The starting design was a nanobody (VHH) that sat against helices and loops of a DUF6922 domain-containing protein from the Microgenomates group. All structures and binding outcomes described here were computed, and none was measured.

Target sequence: MSNQTLPEYVTKYFWGDDLSQLSLENNESYIVQTILNIGDQQAVKWLLSAVDRSSIINRLPQLKLTPQSANFWNIYLS

Starting nanobody: QVKLEESGGGLVQAGGSLRLSCAASGRTDDIYQAGWFRQTPGKERELVAAINFVDGRIHYADSVKGRFTISRDNAKSTVYLQMNSLKPEDTAVYYCAALLFGSSDDYWGPGTQVTVSS

Predicted structure:
């Protein structure tokens, strides 16, 4: 799936980022971390369609998440 | 629920400085990101500066880079905007805003007026 432009319902969480430079190619961990922490259901659905589950699962230990969020996402994505 | 309240606005001559404060109360431990926005009549709110509480990322609008500094007090959920070398075009209502863990909604203070006279 092409990921040239992040949808507005995702970019609303990225205050001050240069949206022309914000991409999954260059910022995957940052985008994943943000959506897993503060994204609504629509943003999460987009994330799961745009990024492989295994990539997200493998990143979880490196992301800054609350322990409860990390546990939830480990279970939900497995 | 978080309540945000700005202070420190006022009238200042061009070239002067002001320091805005944003005091947060309520569920302040849940703040993920905070920022300062400004709005002039008839225009949309524009971001001035933002700070991510989790990873420390800071962003500035190009129009304020080198003149404004956003910071936070780690012991308190208080966010500051130091505004130096103020220009008449910086005249606006300045709003503090926050995004919280587990919330799809943003939270806003009532705003504080900054007026820069030539």
């Amino acid at each position: 799936m092409s990921n040239q432009t992040l949808p507005e319902y995702v970019t609303k969480y990225f205050w001050g980022d240069d949206l022309s430079q914000l991409s999954l190619e260059n910022n995957e961990s940052y985008i994943v971390q943000t959506i897993l922490n503060i994204g609504d259901q629509q943003a999460v659905k987009w994330l799961l369609s745009a990024v492989d589950r295994s990539s997200i699962i493998n990143r979880l230990p490196q992301l800054k998440l609350t322990p409860q969020s990390a546990n939830f996402w480990n279970i939900y994505l497995s | 629920q978080v309540k945000l309240e700005e202070s420190g606005g006022g009238l200042v001559q061009a070239g002067g400085s002001l320091r805005l404060s944003c005091a947060a109360s309520g569920r302040t431990d849940d703040i993920y990101q905070a920022g300062w926005f400004r709005q002039t009549p008839g225009k949309e709110r524009e971001l001035v500066a933002a700070i991510n509480f989790v990873d420390g990322r800071i962003h500035y609008a190009d129009s304020v880079k080198g003149r404004f500094t956003i910071s936070r007090d780690n012991a308190k959920s208080t966010v500051y905007l130091q505004m130096n070398s103020l220009k008449p075009e910086d005249t606006a209502v300045y709003y503090c805003a926050a995004l919280l863990f587990g919330s799809s909604d943003d939270y806003w203070g009532p705003g504080t007026q900054v007026t820069v006279s030539s």

With each chain numbered sequentially, target Trp15 lay among binder Gln33 (CDR1), Phe37 and Leu47 (framework), Ala50 (CDR2), and Ala97 and Leu99 (CDR3). Binder Tyr32 rested on the target helix bearing Thr34, Asn37 and Ile38. CDR2 also reached target Gly16, Asp17, Tyr30 and Lys64, while CDR3 extended to Asn37, Asp40 and Thr66. Each trial was made from, and compared with, the best design so far, termed the current lead.

Trial 1 combined Y32S, R57W and A98I and ranked far lower. The variant could not be placed reliably on the target. Serine lacks the ring that binder Tyr32 had laid on the target helix, a plausible cost, although the mutations' effects were not separated here.

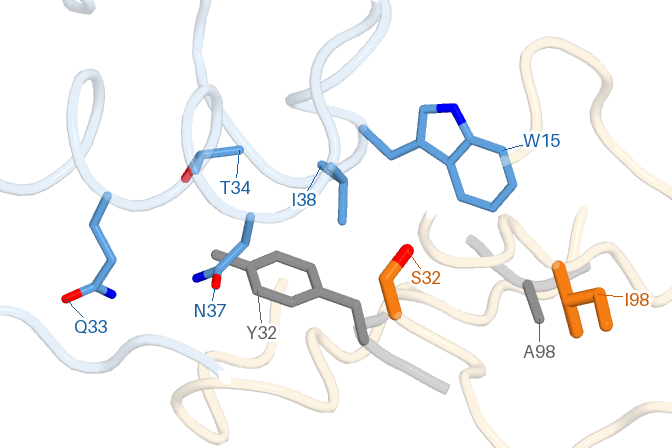
Y32S and A98I near target Trp15, Thr34, Asn37 and Ile38, with old side chains in gray, new ones in orange and target residues in blue. The close-ups each come from a single predicted structure, whose polar contacts are dashed; the description keeps to bonds found in a majority of the models.

In trial 2, V54Y ranked lower. Tyrosine still lay against target Lys64, but the backbone hydrogen bond to that residue was lost, perhaps because the bulky ring displaced the binder's main chain.

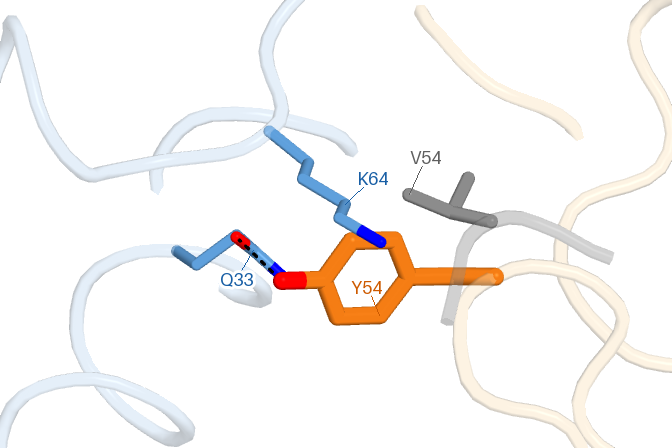
V54Y beside target Gln33 and Lys64.

Trial 3, Y32K, left the ranking about level and was not kept. The lysine touched target Ile38 and Thr66 without reproducing tyrosine's hydrogen bond to Thr34. Binder Val54 exchanged target Lys64 for Asn37, Leu65 and Thr66, and binder His59 lost its bond to the Gly16 backbone. Gains and losses apparently balanced.

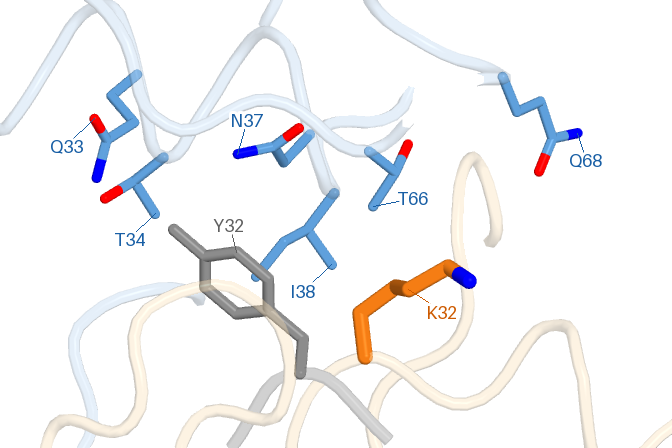
Y32K with target Thr34, Asn37, Ile38 and Thr66.

With R57W alone, in trial 4, the modelled interface deteriorated. Arginine had rested on target Tyr30, whereas tryptophan only grazed Trp15. Binder Val54 also lost its bond to target Lys64, and binder His59 its packing against Asp17, suggesting that the rigid ring unsettled CDR2.

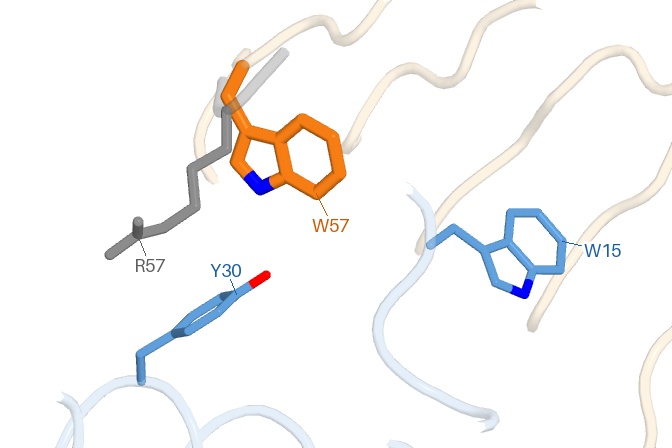
R57W near target Trp15 and Tyr30.

Trial 5 introduced Y32W, G35S and S103N, which together ranked far lower. No dependable binding arrangement emerged. Tryptophan removed the hydroxyl available to target Thr34, and Ser35 added a side chain near target Trp15; binder Ser103 had only skimmed Ile38. Any of these changes could have contributed.

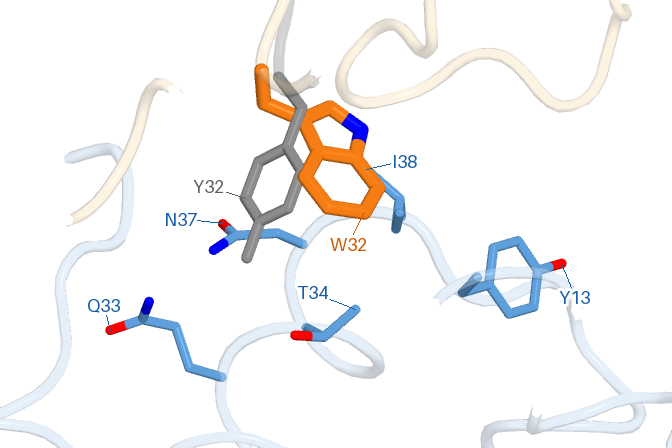
Y32W, overlaid on the earlier design's pose, with target Thr34, Asn37 and Ile38.

Y32H, G35L and L100I, in trial 6, ranked far below the current lead, and the binder's position was uncertain. Binder Gly35 and Leu100 had made only marginal contact with target Trp15 and Ile38, respectively. Crowding by Leu35 or poorer coverage of the helix by His32 was possible, but neither was isolated.

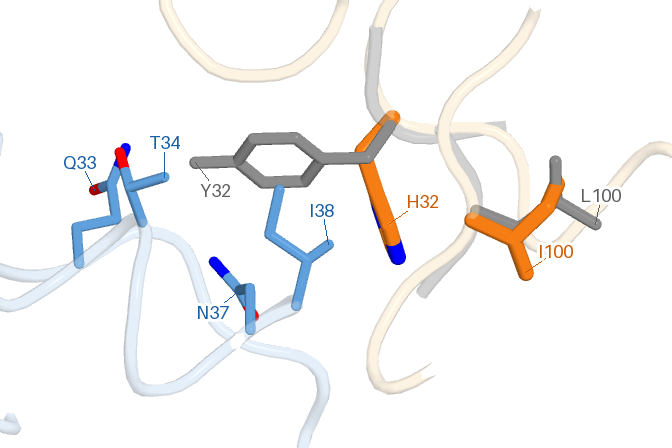
Y32H and L100I, overlaid on the earlier design's pose, near target Thr34, Asn37 and Ile38.

In trial 7, Q33V caused the modelled interface to deteriorate sharply, leaving no trustworthy placement. Binder Gln33 had hydrogen-bonded to the backbone of target Tyr13 while lying against Trp15. Valine's short, nonpolar side chain cannot form that bond, which probably contributed to the drop.

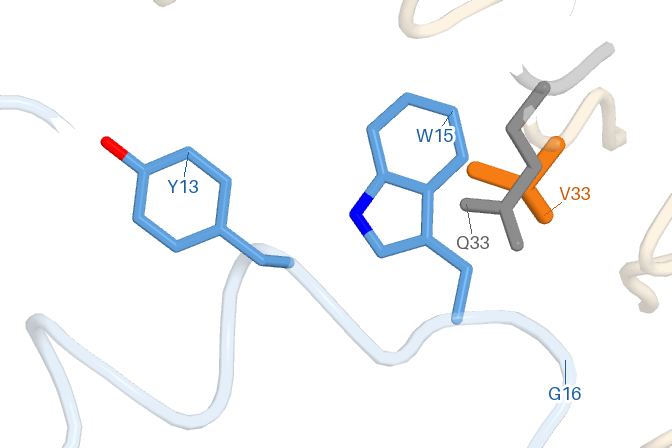
Q33V beside target Tyr13, Trp15 and Gly16.

Trial 8, G35N, ranked far lower and yielded no reliable complex. Although the glycine had scarcely touched target Trp15, replacing it was enough to cause a large loss. Its value may have lain in the room it left for the indole ring, or in preserving the nanobody's local structure.

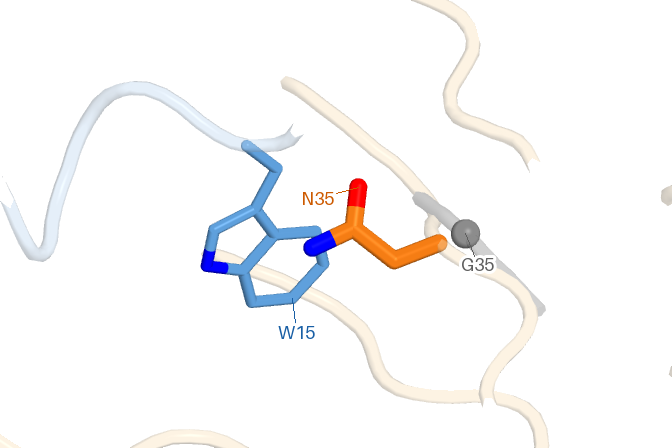
G35N, overlaid on the earlier design's pose, next to target Trp15.

Q33F followed in trial 9 and ranked far lower, with the binder's placement again unresolved. Phenylalanine offered an aromatic surface to target Trp15 but, like valine, no side-chain hydrogen bond to the Tyr13 backbone. Hydrophobicity, whether small or large, seemed a poor substitute for glutamine's amide.

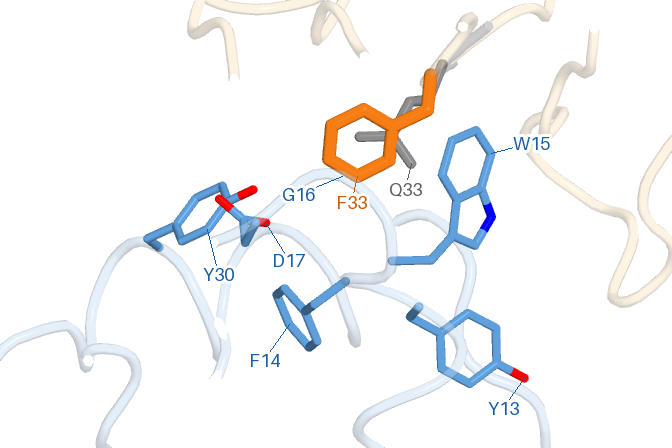
Q33F among target Tyr13, Phe14, Trp15 and Gly16.

Trial 10 brought together A34V, V54S and L99R, and the modelled interface improved. Arg99 kept leucine's packing against target Tyr13, Trp15 and Ile38 and added hydrogen bonds to the Lys12 and Tyr13 backbones. Arginine can suit such a site because its aliphatic stem packs while its tip donates to carbonyls. Val34, like alanine, only grazed Trp15; Ser54 touched target Lys64 without the former backbone bond; and binder Tyr32 lost contact with Thr34. L99R was a plausible but untested source of the gain, and all three mutations were carried forward.

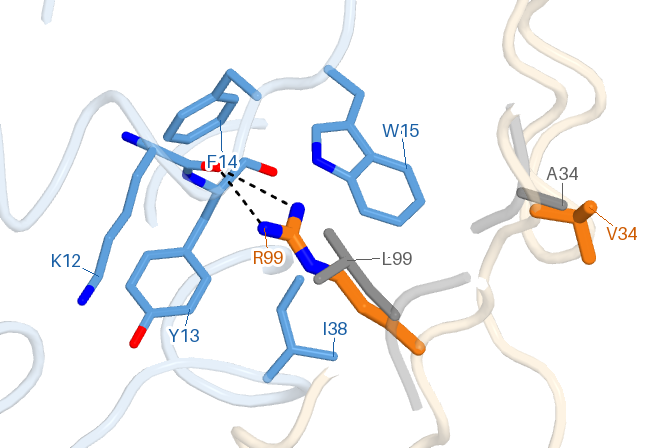
L99R and A34V with target Lys12, Tyr13, Trp15 and Ile38.

In trial 11, D55N ranked higher and joined the current lead. Aspartate had brushed target Tyr30 and Gln33, and asparagine brushed only Tyr30. Elsewhere, binder Tyr32 regained its packing and hydrogen bond with target Thr34 and also bonded to target Gln33, while binder His59 and Arg99 lost their bonds to the Gly16 and Tyr13 backbones, respectively. Removing the charge may have acted indirectly, by letting the binder settle differently.

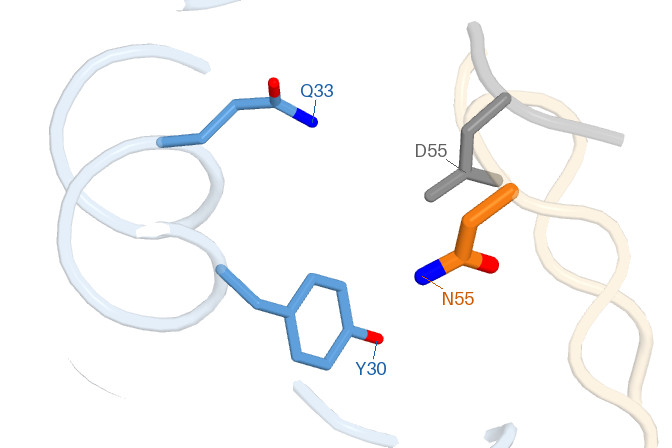
D55N near target Tyr30 and Gln33.

After G35Y, A50M and G102A in trial 12, the modelled interface deteriorated severely, and no arrangement was predicted with confidence. The first two mutations added bulk near target Trp15, against which binder Ala50 had packed. The third restricted a glycine whose backbone had bonded to that of target Asn37. Crowding, loop strain or both may have been responsible.

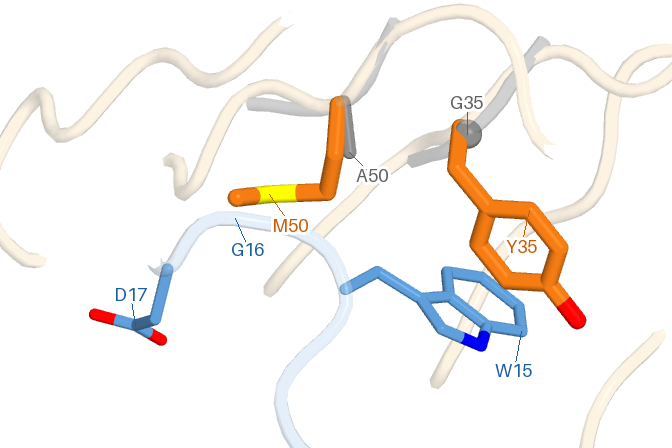
A50M and G35Y, overlaid on the earlier design's pose, with target Trp15, Gly16 and Asp17.

Trial 13, F101V, ranked lower. Phenylalanine had spanned target Asn37 and Lys64 in the current lead, but valine reached only Asn37. Binder Ser103 lost its backbone bond to Asn37, and binder His59 its packing against Asp17 and Asp18. The larger ring probably helped to seat CDR3.

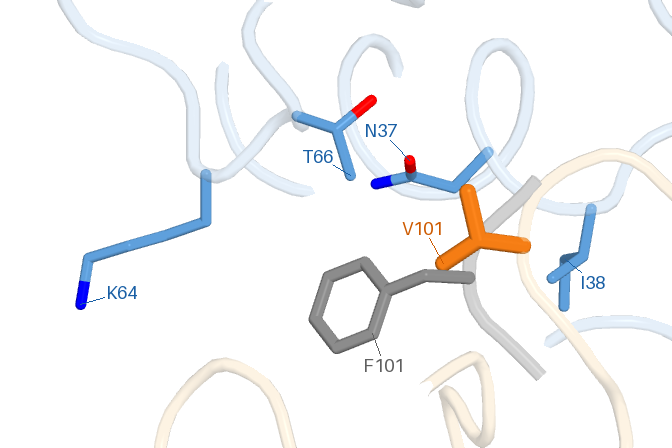
F101V beside target Asn37, Ile38, Lys64 and Thr66.

The combination of Q33M, V34W and R57K in trial 14 ranked far lower and could not be positioned convincingly. Methionine lacked the amide that had bonded to target Tyr13, consistent with earlier losses at that position. However, Trp34 also added considerable bulk, and Lys57 replaced an arginine that by then formed a salt bridge with target Asp17, so the cause remained ambiguous.

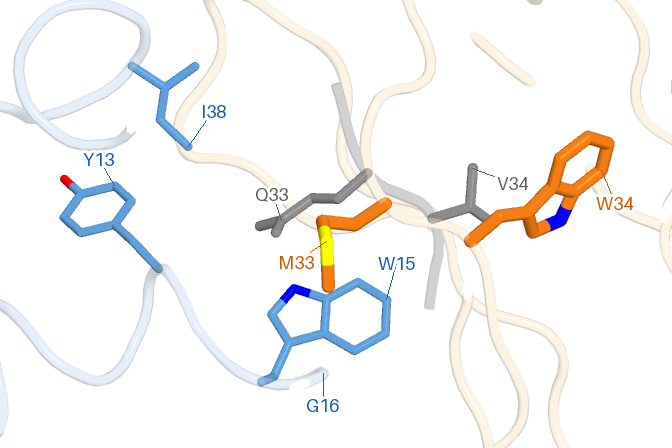
Q33M and V34W near target Tyr13, Trp15, Gly16 and Ile38.

With S104L, in trial 15, the modelled interface deteriorated. Both residues lay against target Asp40, so the contacts did not explain the result, though a nonpolar leucine may suit a carboxylate less well than serine does.

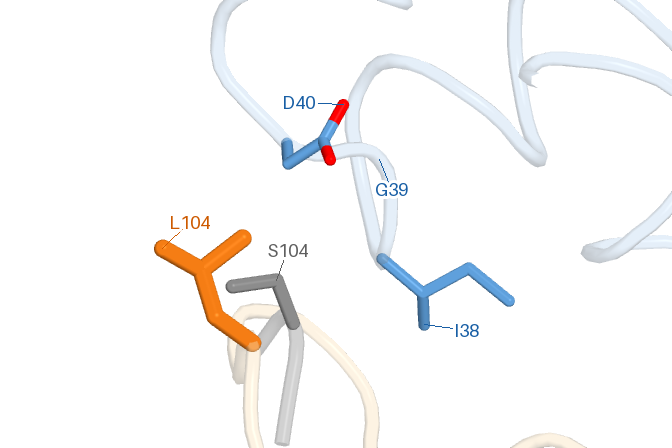
S104L alongside target Ile38, Gly39 and Asp40.

In trial 16, D106E ranked higher and was retained. The mutation lengthened the side chain while preserving its charge. Either residue made only glancing contact with target Trp15, leaving the gain unexplained by the contacts.

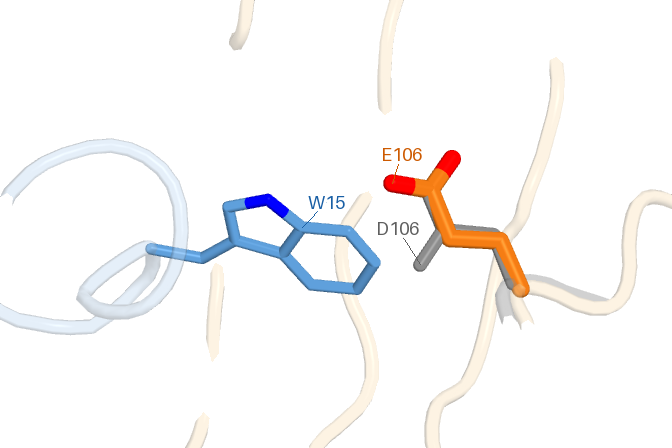
D106E near target Trp15.

The best design overall carried A34V, V54S, D55N, L99R and D106E. It ranked far higher than the starting nanobody, and its interface was predicted with confidence.

Final nanobody: QVKLEESGGGLVQAGGSLRLSCAASGRTDDIYQVGWFRQTPGKERELVAAINFSNGRIHYADSVKGRFTISRDNAKSTVYLQMNSLKPEDTAVYYCAARLFGSSDEYWGPGTQVTVSS

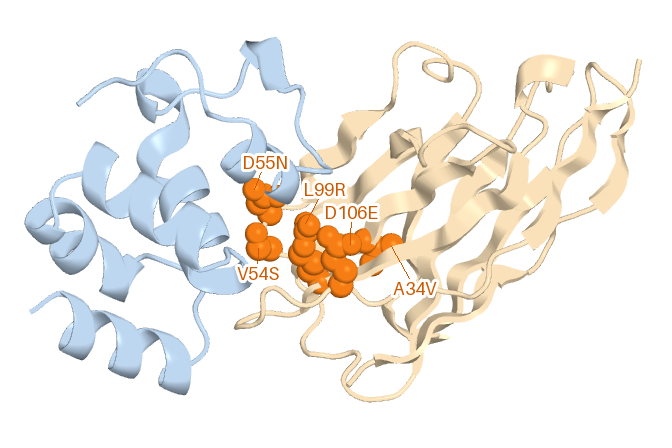
The whole final complex, with the target in pale blue, the binder in pale orange and side chains that differ from the start as orange spheres.

Taken together, the predictions favored a binder that enclosed target Trp15 without crowding it. Binder Phe37, Leu47, Ala50 and Ala97 supplied a nonpolar lining, Gly35 appeared to leave room, and Gln33 combined packing with a bond to the target backbone. Arg99 did likewise, although it arrived alongside other mutations.

Around that site, the favored design placed aromatic Tyr32 and Phe101 against the target helix bearing Asn37, with lysine tolerated at binder position 32, and the backbones of binder Gly102 and Ser103 bonded to that of Asn37. CDR2 contributed polar side chains: Asn52 bonded to target Tyr30, the small Ser54 bonded to target Gln33 and Lys64, Arg57 paired with Asp17, and His59 covered Gly16 to Asp18. At the binder's margins, neutral Asn55 and the longer Glu106 were preferred to aspartate. The predictions weighed most heavily against nonpolar replacements for binder Gln33 and variants with a side chain at position 35, and also against bulky aromatics at 54 or 57, valine at 101 and leucine at 104.